Client: The target is the Neisseria ribonuclease P protein component: MQVLQSDINPYGHARLGLVVGKKAAKRANERNYMKRVIREWFRCHKNELPPRDFVVRVKQRFDRSSFTEARRELAQLMLSQKS

The starting antibody Fv, with heavy (HC) and light (LC) chains each numbered sequentially, is: VH: QVQLPESGPRLVKPSETLSLTCSVSGESTSSSITYLTWIRQHPGKGLEWIGNIINHGIKYYSPSLKTRLTISIDTSKNQFYLRLNSATAADTAVYYCARYVLLIDEIHSDFSIEEVWGQGTTVTVSS VL: DIVMTQSPLSLPVTPGEPASISCRSSQSLQNRNGFSMLDWYLQKPGQSPQLLIYLDDIRASGVPDRFSGSGSGTYFTLKISRVEAEDVGVYYCMQTVDYPYTFGQGTKVEIK

Modelled complex:
């Protein structure tokens, strides 16, 4: 996964944008699964994030068998951003 | 539709101040971060980034122009300004303003970029 | 400043054929979280520049799928799978990883 942080936003809270295209997964249900996993993680951790816009891009498909690894990677990319 | 007409004097004498205005019209979405940018293009040459303002606050300037350059905004008039002091012939160029908007739909977590450039205005620095 | 070097500087093409433009940077354009901060622009004759590709390989709205971006680190490529007459103009890469943002010198694409 890849993450882009914007500058401080004017909204006072973290916001999430997703890029999950057909290059990551051809089937819509597979793309929707990945979006749901990331969106649920974000909902649970939003208050730990700075008031910036976060763009998360999935380049390689993950599924139920790689769920734990995907969430660990997401946490590292999203929460390691200090300053 | 967003439009960014640039205006200002087309002829500037050496040592004078080059002053341009970009009128920012049209609507922003409610879920956006906005970058207002000045870019110039010298005759027969490529593009040069001059500087920007992010969300009406933070400014960044090209180091080569920084000592002569002021970028500012008047939000009540929706106008974005460029001032370049001590103009020389090397400042002759087409000047563009551009707006880049980072769009987030929080409901669907959709991301996109909207960008619009003005038509450009030619500034000649000559005696 | 990050120097952006494009190749070729002039690219004569025949409609229907593929075209490829490269952009090399003096430093990595990858942010600390894996995004490549490289955009592609087209300036058609007599027009303002327009965004084609952002963040290496994401097409801007309304850009045909014959345009694609790829690359990593310091080397990036814009490809046109089948050139059309309307694709003529000057193509620029631009980095947005560090200030000042810098452009390549441009690639002029024209019909042979």
């Amino acid at each position: 996964m890849q993450v882009l942080q914007s500058d401080i936003n004017p909204y006072g809270h973290a916001r999430l944008g997703l890029v999950v295209g057909k290059k990551a997964a051809k089937r819509a249900n597979e793309r929707n699964y990945m979006k749901r996993v990331i969106r649920e993680w974000f909902r649970c951790h939003k208050n730990e994030l700075p008031p910036r816009d976060f763009v998360v891009r999935v380049k390689q498909r993950f599924d139920r068998s790689s769920f734990t690894e995907a969430r660990r990677e997401l946490a590292q990319l999203m929460l390691s951003q200090k300053s | 539709q967003v439009q960014l007409p640039e205006s200002g004097p087309r002829l500037v004498k050496p040592s004078e101040t080059l002053s341009l205005t970009c009128s920012v019209s049209g609507e922003s979405t409610s879920s956006s971060i906005t970058y207002l940018t000045w870019i110039r293009q010298h005759p027969g040459k490529g593009l040069e980034w001059i500087g920007n303002i992010i969300n009406h606050g933070i400014k960044y300037y090209s180091p080569s122009l920084k000592t002569r350059l002021t970028i500012s905004i008047d939000t009540s008039k929706n106008q974005f300004y460029l001032r370049l002091n001590s103009a020389t012939a090397a400042d002759t160029a087409v000047y563009y303003c551009a707006r880049y908007v980072l769009l987030i739909d929080e409901i669907h977590s959709d991301f996109s970029i909207e960008e619009v450039w003005g038509q450009g205005t030619t500034v000649t620095v000559s005696s | 400043d990050i120097v952006m070097t494009q190749s070729p500087l002039s690219l004569p093409v025949t409609p229907g054929e593929p075209a490829s433009i490269s952009c090399r940077s003096s430093q990595s354009l990858q942010n600390r979280n894996g995004f490549s901060m490289l955009d592609w622009y087209l300036q058609k004759p007599g027009q303002s520049p327009q965004l084609l590709i952002y963040l290496d390989d994401i097409r801007a709205s309304g850009v045909p799928d014959r345009f694609s971006g790829s690359g990593s680190g310091t080397y990036f490529t814009l490809k046109i799978s089948r050139v059309e007459a309307e694709d003529v103009g000057v193509y620029y890469c631009m980095q947005t990883v560090d200030y000042p943002y810098t452009f390549g010198q441009g690639t002029k694409v024209e019909i042979k």

Consultant: All structures and binding outcomes here are computed, not measured.

Client: The first trial is HC S32D and HC Y60H. HC S32's backbone hydrogen-bonds to target Y11, and HC Y60 grazes target D7. Is the variant predicted to hold on as well as before?

Consultant: Yes, about as well. The aspartate adds a hydrogen bond to target Y11, while the histidine has no lasting contact. The starting design remains the running best.

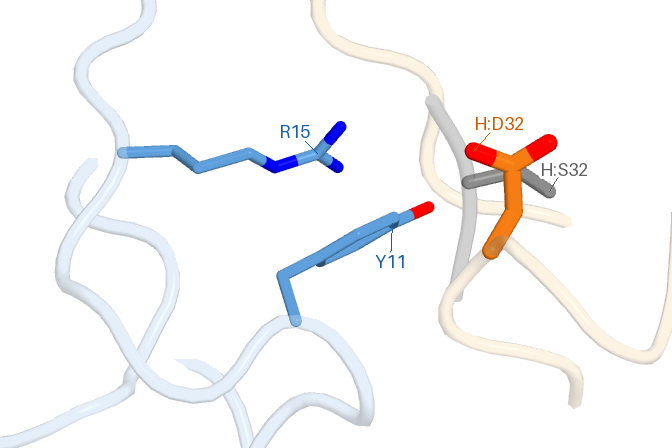
HC S32D near target Y11 and R15, with the old side chain gray, the new one orange and target residues blue. Only one of the repeated predictions is pictured each time, with dashes for its possible hydrogen bonds; the text counts only contacts that most of the models share.

Client: HC S31 brushes target Y11 and R15, while HC F111 rests on target G17 and V55. Briefly: HC S31Y with HC F111M, and binding?

Consultant: Predicted to impair it, so neither is kept. No reliable pose emerges, leaving the cause open.

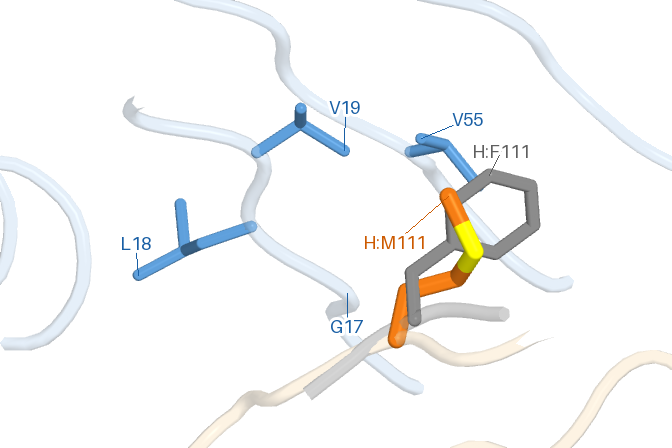
HC F111M with target G17, L18, V19 and V55.

Client: HC H108 skims target R39, and LC I58 leans on target V19. Do HC H108T and LC I58N bring stronger predicted binding than the running best?

Consultant: No, it roughly matches, and neither is kept. HC T108's backbone bonds to target R39, HC D110 gains a salt bridge with target K35, and HC F111 pairs backbones with target L18. Lost contacts, including those with target V19, H13 and L4, may offset these gains.

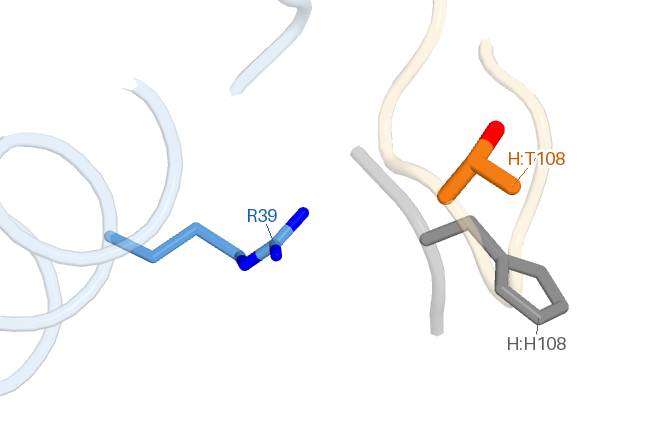
HC H108T beside target R39.

Client: Next are HC Y35R, HC N55R, LC N31D and LC D57Y. HC Y35 hydrogen-bonds to target D7, and HC N55 grazes target I8 and P10. LC N31 bonds to target V3's backbone, and LC D57 forms salt bridges with target K23 and R57. What is your best estimate for binding?

Consultant: Preserved, by this estimate, so the running best stands. The bonds to target D7 and V3 and both salt bridges go. HC R55 bonds to target I8's backbone, and LC Y57 lies against target R57 and bonds to it, perhaps compensating.

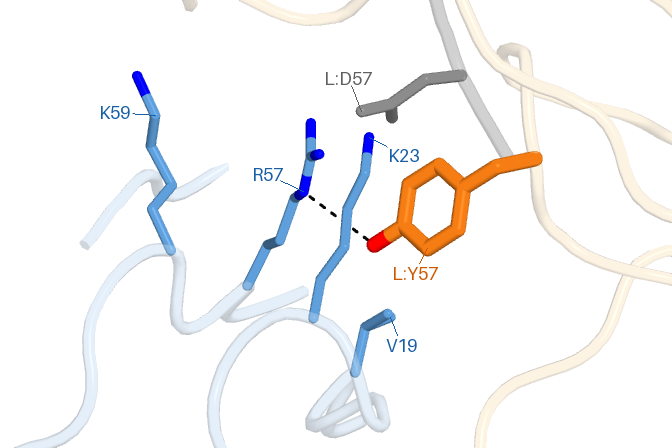
LC D57Y among target V19, K23, R57 and K59.

Client: HC S31 brushes target Y11 and R15, HC I54 meets target D7, HC F111 covers target G17 and V55, and LC R32 has no stable contact. Are HC S31D, HC I54V, HC F111Y and LC R32I likely to strengthen binding?

Consultant: No, they are predicted to weaken it and are dropped. Without a dependable pose, no single edit can be blamed.

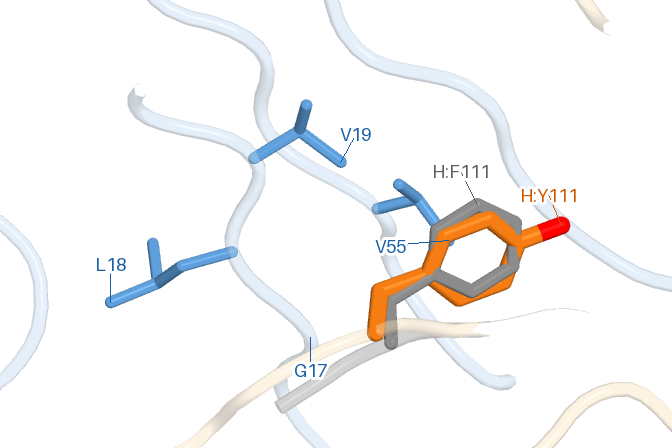
HC F111Y with target G17, L18, V19 and V55.

Client: HC I104 nestles against target R15, L16 and D53, and LC L55 against target L4. With HC I104F and LC L55F, does the modelled hold stay as good?

Consultant: No, it is predicted to hold less well, so both are discarded. The pose is uncertain, though a rigid ring may be too bulky at either site.

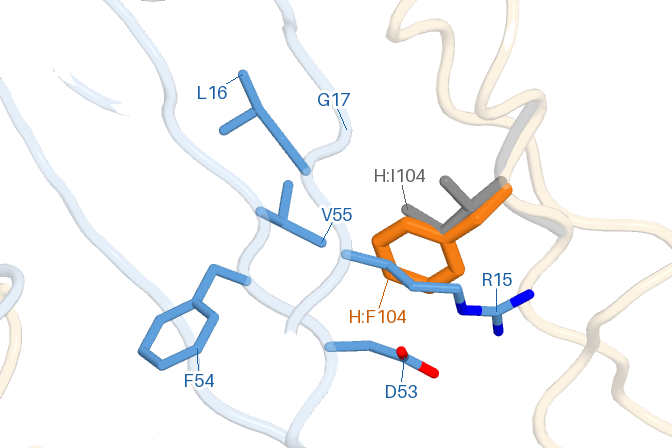
HC I104F amid target R15, L16, G17, D53, F54 and V55.

Client: HC I33 contacts target N9 and D53, and HC F111 sits on target G17 and V55. Briefly: HC I33R with HC F111Y?

Consultant: Predicted to improve binding, making this the running best. The pose shifts: HC Y111 also reaches target V19, HC R33 grazes target D7, and nearby loop residues bond to target Y11, R15 and D53, though bonds to target D7 and V3 go. Broader ring contact may help, but this tyrosine also appeared in a weaker variant, so the credit stays with the pair.

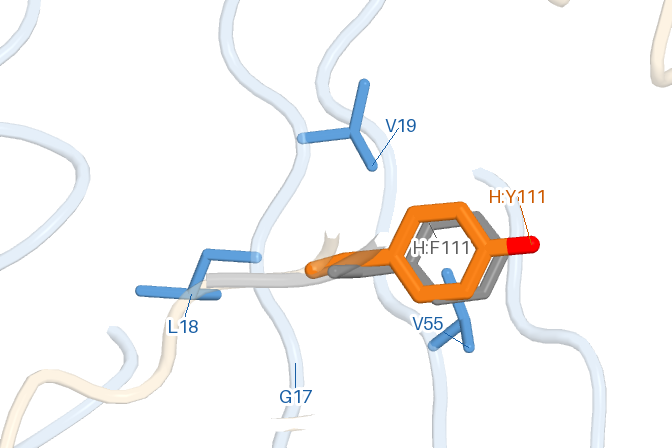
HC F111Y beside target G17, L18, V19 and V55.

Client: The backbones of HC T29 and HC S31 bond to target Y11, the latter also to target R15. LC F35 covers target Q2, V3, L4 and R57, and LC I58 meets target V19. Do HC T29P, HC S31G, LC F35W and LC I58Y bring stronger binding?

Consultant: No, predicted binding weakens greatly, and none is kept. HC G31 retains its bonds and LC Y58 adds one to target R57, but LC W35 leaves target Q2 and V3. HC P29 loses contact and neighboring bonds disappear, possibly because proline constrains the loop and lacks a backbone NH.

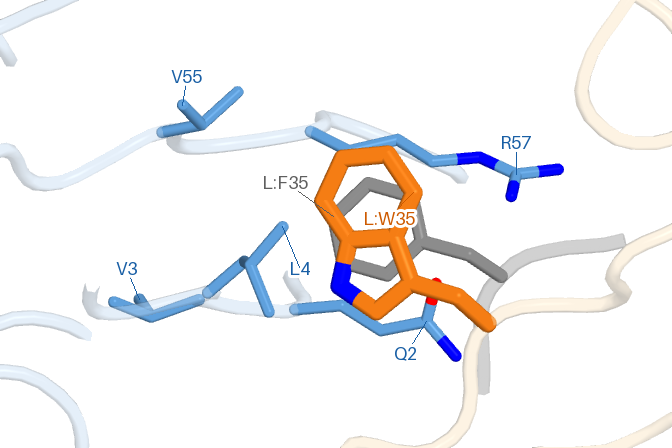
LC F35W with target Q2, V3, L4, V55 and R57.

Client: HC K59 has no lasting contact, and LC G34's backbone bonds to target Q2. Could you estimate the effect of HC K59T with LC G34S?

Consultant: Weaker binding, by this estimate, so both are dropped. HC T59 stays unengaged, while LC S34 loses the bond and only skims target Q2, V3 and L4. Glycine may allow a backbone shape that serine resists.

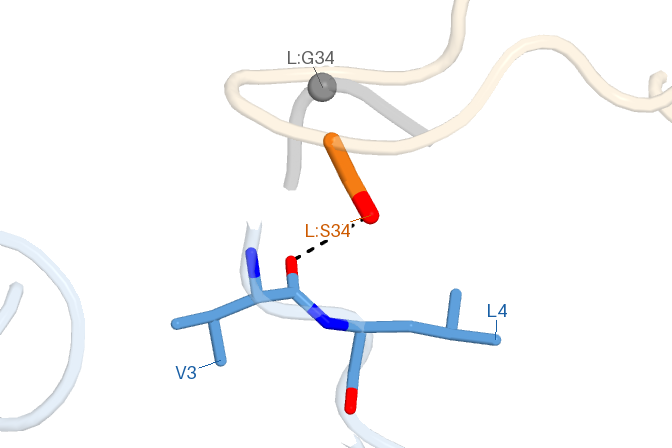
LC G34S near target V3 and L4, with the old binder laid onto the new pose.

Client: HC S31 bonds through its backbone to target Y11 and R15, while HC I58 makes no stable contact. Are HC S31N and HC I58R likely to strengthen binding?

Consultant: No, they are predicted to weaken it sharply and are set aside. HC R58 finds no partner, HC N31 merely brushes target Y11, and neighboring bonds to target Y11, R15 and D53 vanish. A larger residue at HC 31 may displace the loop.

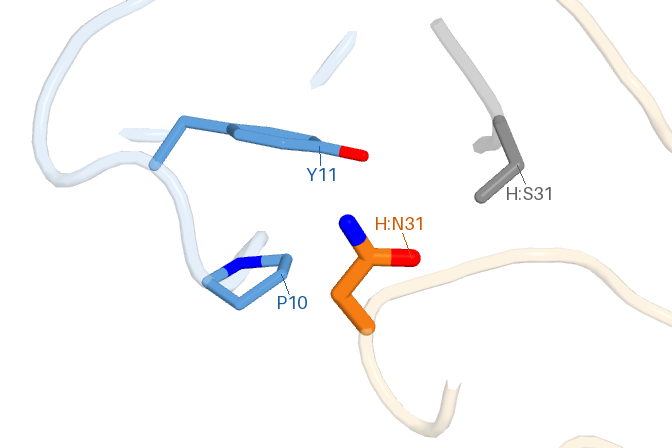
HC S31N near target P10 and Y11, with the old binder laid onto the new pose.

Client: Now HC S31G, HC I107R, HC H108T and LC F35P. HC S31 bonds to target Y11 and R15, HC I107's backbone bonds to target R39, which HC H108 grazes, and LC F35 covers target Q2, V3, L4 and R57. Is the predicted hold as good?

Consultant: Yes, and even better, so all four enter the running best. In a shifted pose, HC G31 keeps its bonds, HC R107 and HC T108 only brush the target, and LC P35 rests on target Q2 and L4. HC D110 bridges to target K35, and HC Y111 pairs backbones with target L18. Both gains accompanied HC H108T earlier, so threonine may favor them, although that trial was neutral.

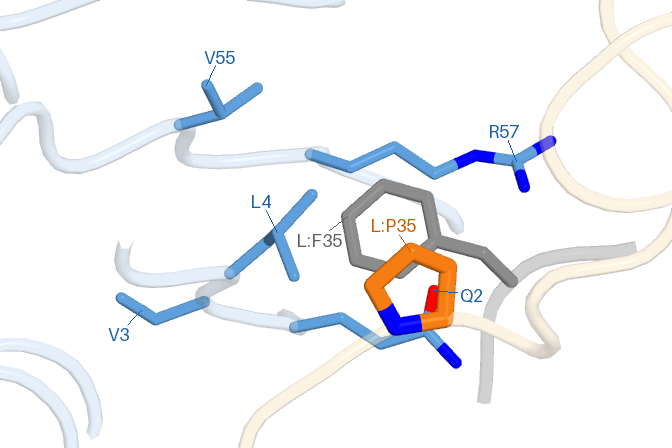
LC F35P with target Q2, V3, L4, V55 and R57.

Client: HC Y111 covers target G17, V19 and V55 and pairs with target L18's backbone. LC D57 bridges to target R57. Briefly: HC Y111R with LC D57F?

Consultant: Predicted to impair binding severely, so neither stays. There is no trustworthy pose, but burying a charge on a nonpolar patch could be costly. Losing the aspartate was tolerated in an earlier combination.

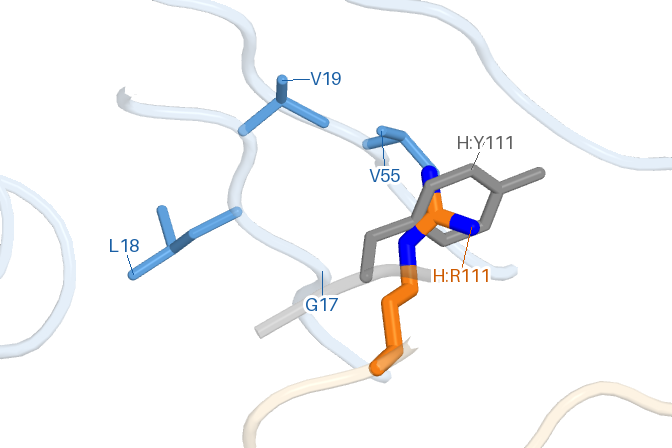
HC Y111R with target G17, L18, V19 and V55, the variant laid onto the earlier design's pose.

Client: HC R33 lightly contacts target S6 through N9 and Y11, while HC I104 fits against target R15, L16, G17 and D53. Do HC R33K and HC I104R bring stronger binding?

Consultant: No, predicted binding falls steeply, and both are discarded. HC K33 has no lasting contact. HC R104 bonds to target L16's backbone but sits close to target R15, so repulsion between positive charges is a plausible cause.

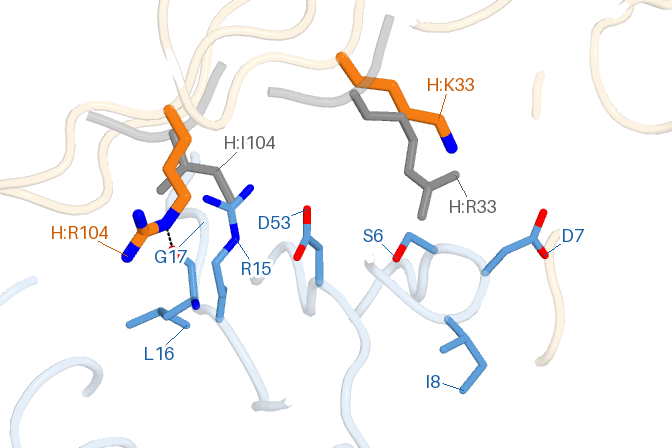
HC I104R and HC R33K with target S6, D7, I8, R15, L16, G17 and D53.

Client: HC Y111 lies over target G17, V19 and V55, and LC P35 over target Q2 and L4. What is your estimate for HC Y111L with LC P35Q?

Consultant: Much weaker binding, by this estimate, so the running best stands. Leucine keeps the backbone pairing with target L18 but leaves target G17, while glutamine gives up target L4. A flat ring probably covers the surface over a glycine better than a branched chain does.

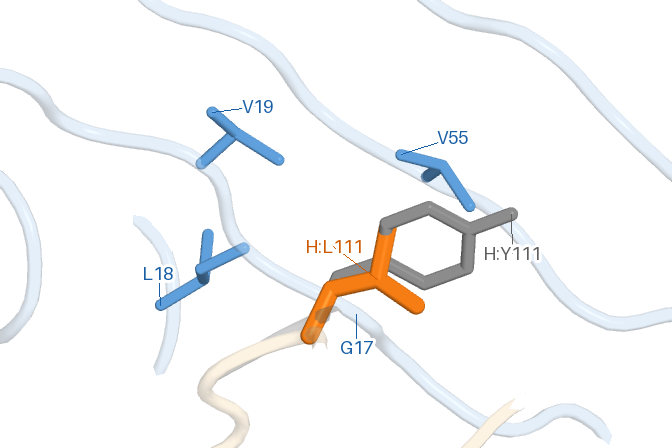
HC Y111L with target G17, L18, V19 and V55.

Client: LC R32 has no stable contact, and LC I58 rests on target V19. Are LC R32K and LC I58T likely to strengthen binding?

Consultant: Yes, that is the prediction, and both join the running best. LC K32 just reaches target K82. LC T58 keeps target V19 and hydrogen-bonds to target R57, while LC D56 and LC D57 gain salt bridges with target R57 and K59, respectively. Threonine's methyl and hydroxyl seem suited to this mixed surface, though its effect isn't isolated.

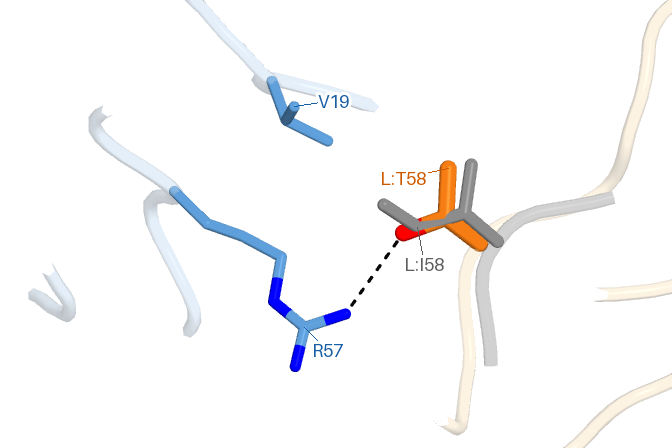
LC I58T beside target V19 and R57.

Client: LC P35 contacts target Q2 and L4, and LC L55's backbone bonds to target R57. With LC P35Q and LC L55M, is the predicted hold as good?

Consultant: No, it is far poorer in the model, so neither is kept. Both new residues lie against target R57, but LC 35, LC N31 and LC M37 all lose their grip on target L4. Uncovering that leucine may explain the drop, as both glutamine variants lose contact there.

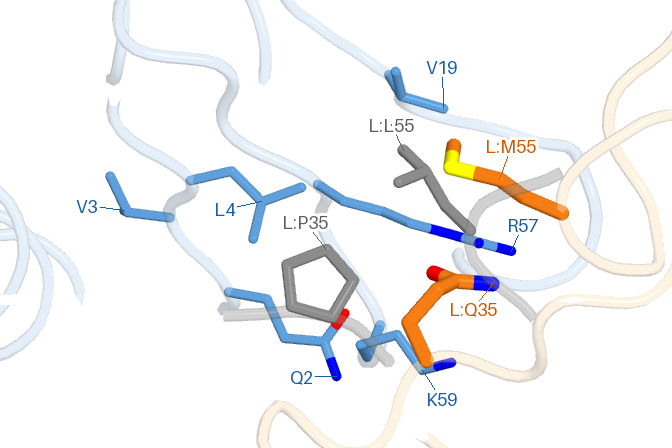
LC P35Q and LC L55M with target Q2, V3, L4, V19, R57 and K59.

Client: Which design is best overall?

Consultant: The one carrying HC S31G, I33R, I107R, H108T and F111Y, plus LC R32K, F35P and I58T. It is predicted to bind far better than the start, with a confidently modelled interface: VH: QVQLPESGPRLVKPSETLSLTCSVSGESTSGSRTYLTWIRQHPGKGLEWIGNIINHGIKYYSPSLKTRLTISIDTSKNQFYLRLNSATAADTAVYYCARYVLLIDERTSDYSIEEVWGQGTTVTVSS VL: DIVMTQSPLSLPVTPGEPASISCRSSQSLQNKNGPSMLDWYLQKPGQSPQLLIYLDDTRASGVPDRFSGSGSGTYFTLKISRVEAEDVGVYYCMQTVDYPYTFGQGTKVEIK

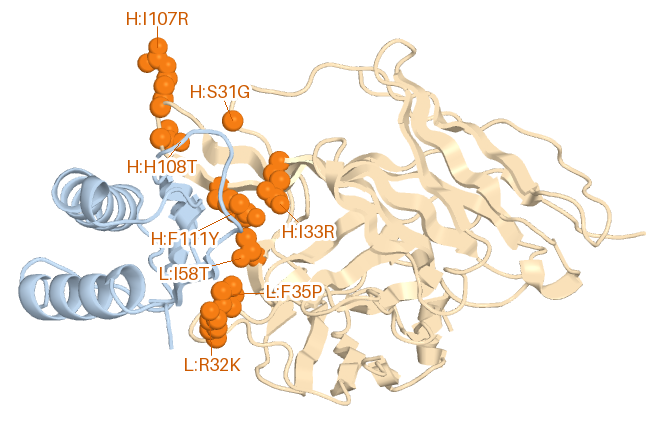
The final complex, with the target pale blue, the binder pale orange and side chains that differ from the start as orange spheres.

Client: What does this target want from a binder?

Consultant: The predictions favor covering its exposed strands: an aromatic ring at HC 111 over target G17, V19 and V55, isoleucine at HC 104, and backbone pairing from HC 109 and HC 111 to target L18. LC P35, N31 and M37 enclose target L4.

Around that core, they favor complementary charges: HC R33 for target D7, HC D110 for target K35, and LC D56 and D57 for the target's K23, R57 and K59 patch, with threonine at LC 58 alongside. HC 31 and LC 34 do best kept small.

They disfavor positive charge or a bulky ring at HC 104, losing the ring at HC 111, and glutamine at LC 35. Since edits always come in groups, each preference remains an inference.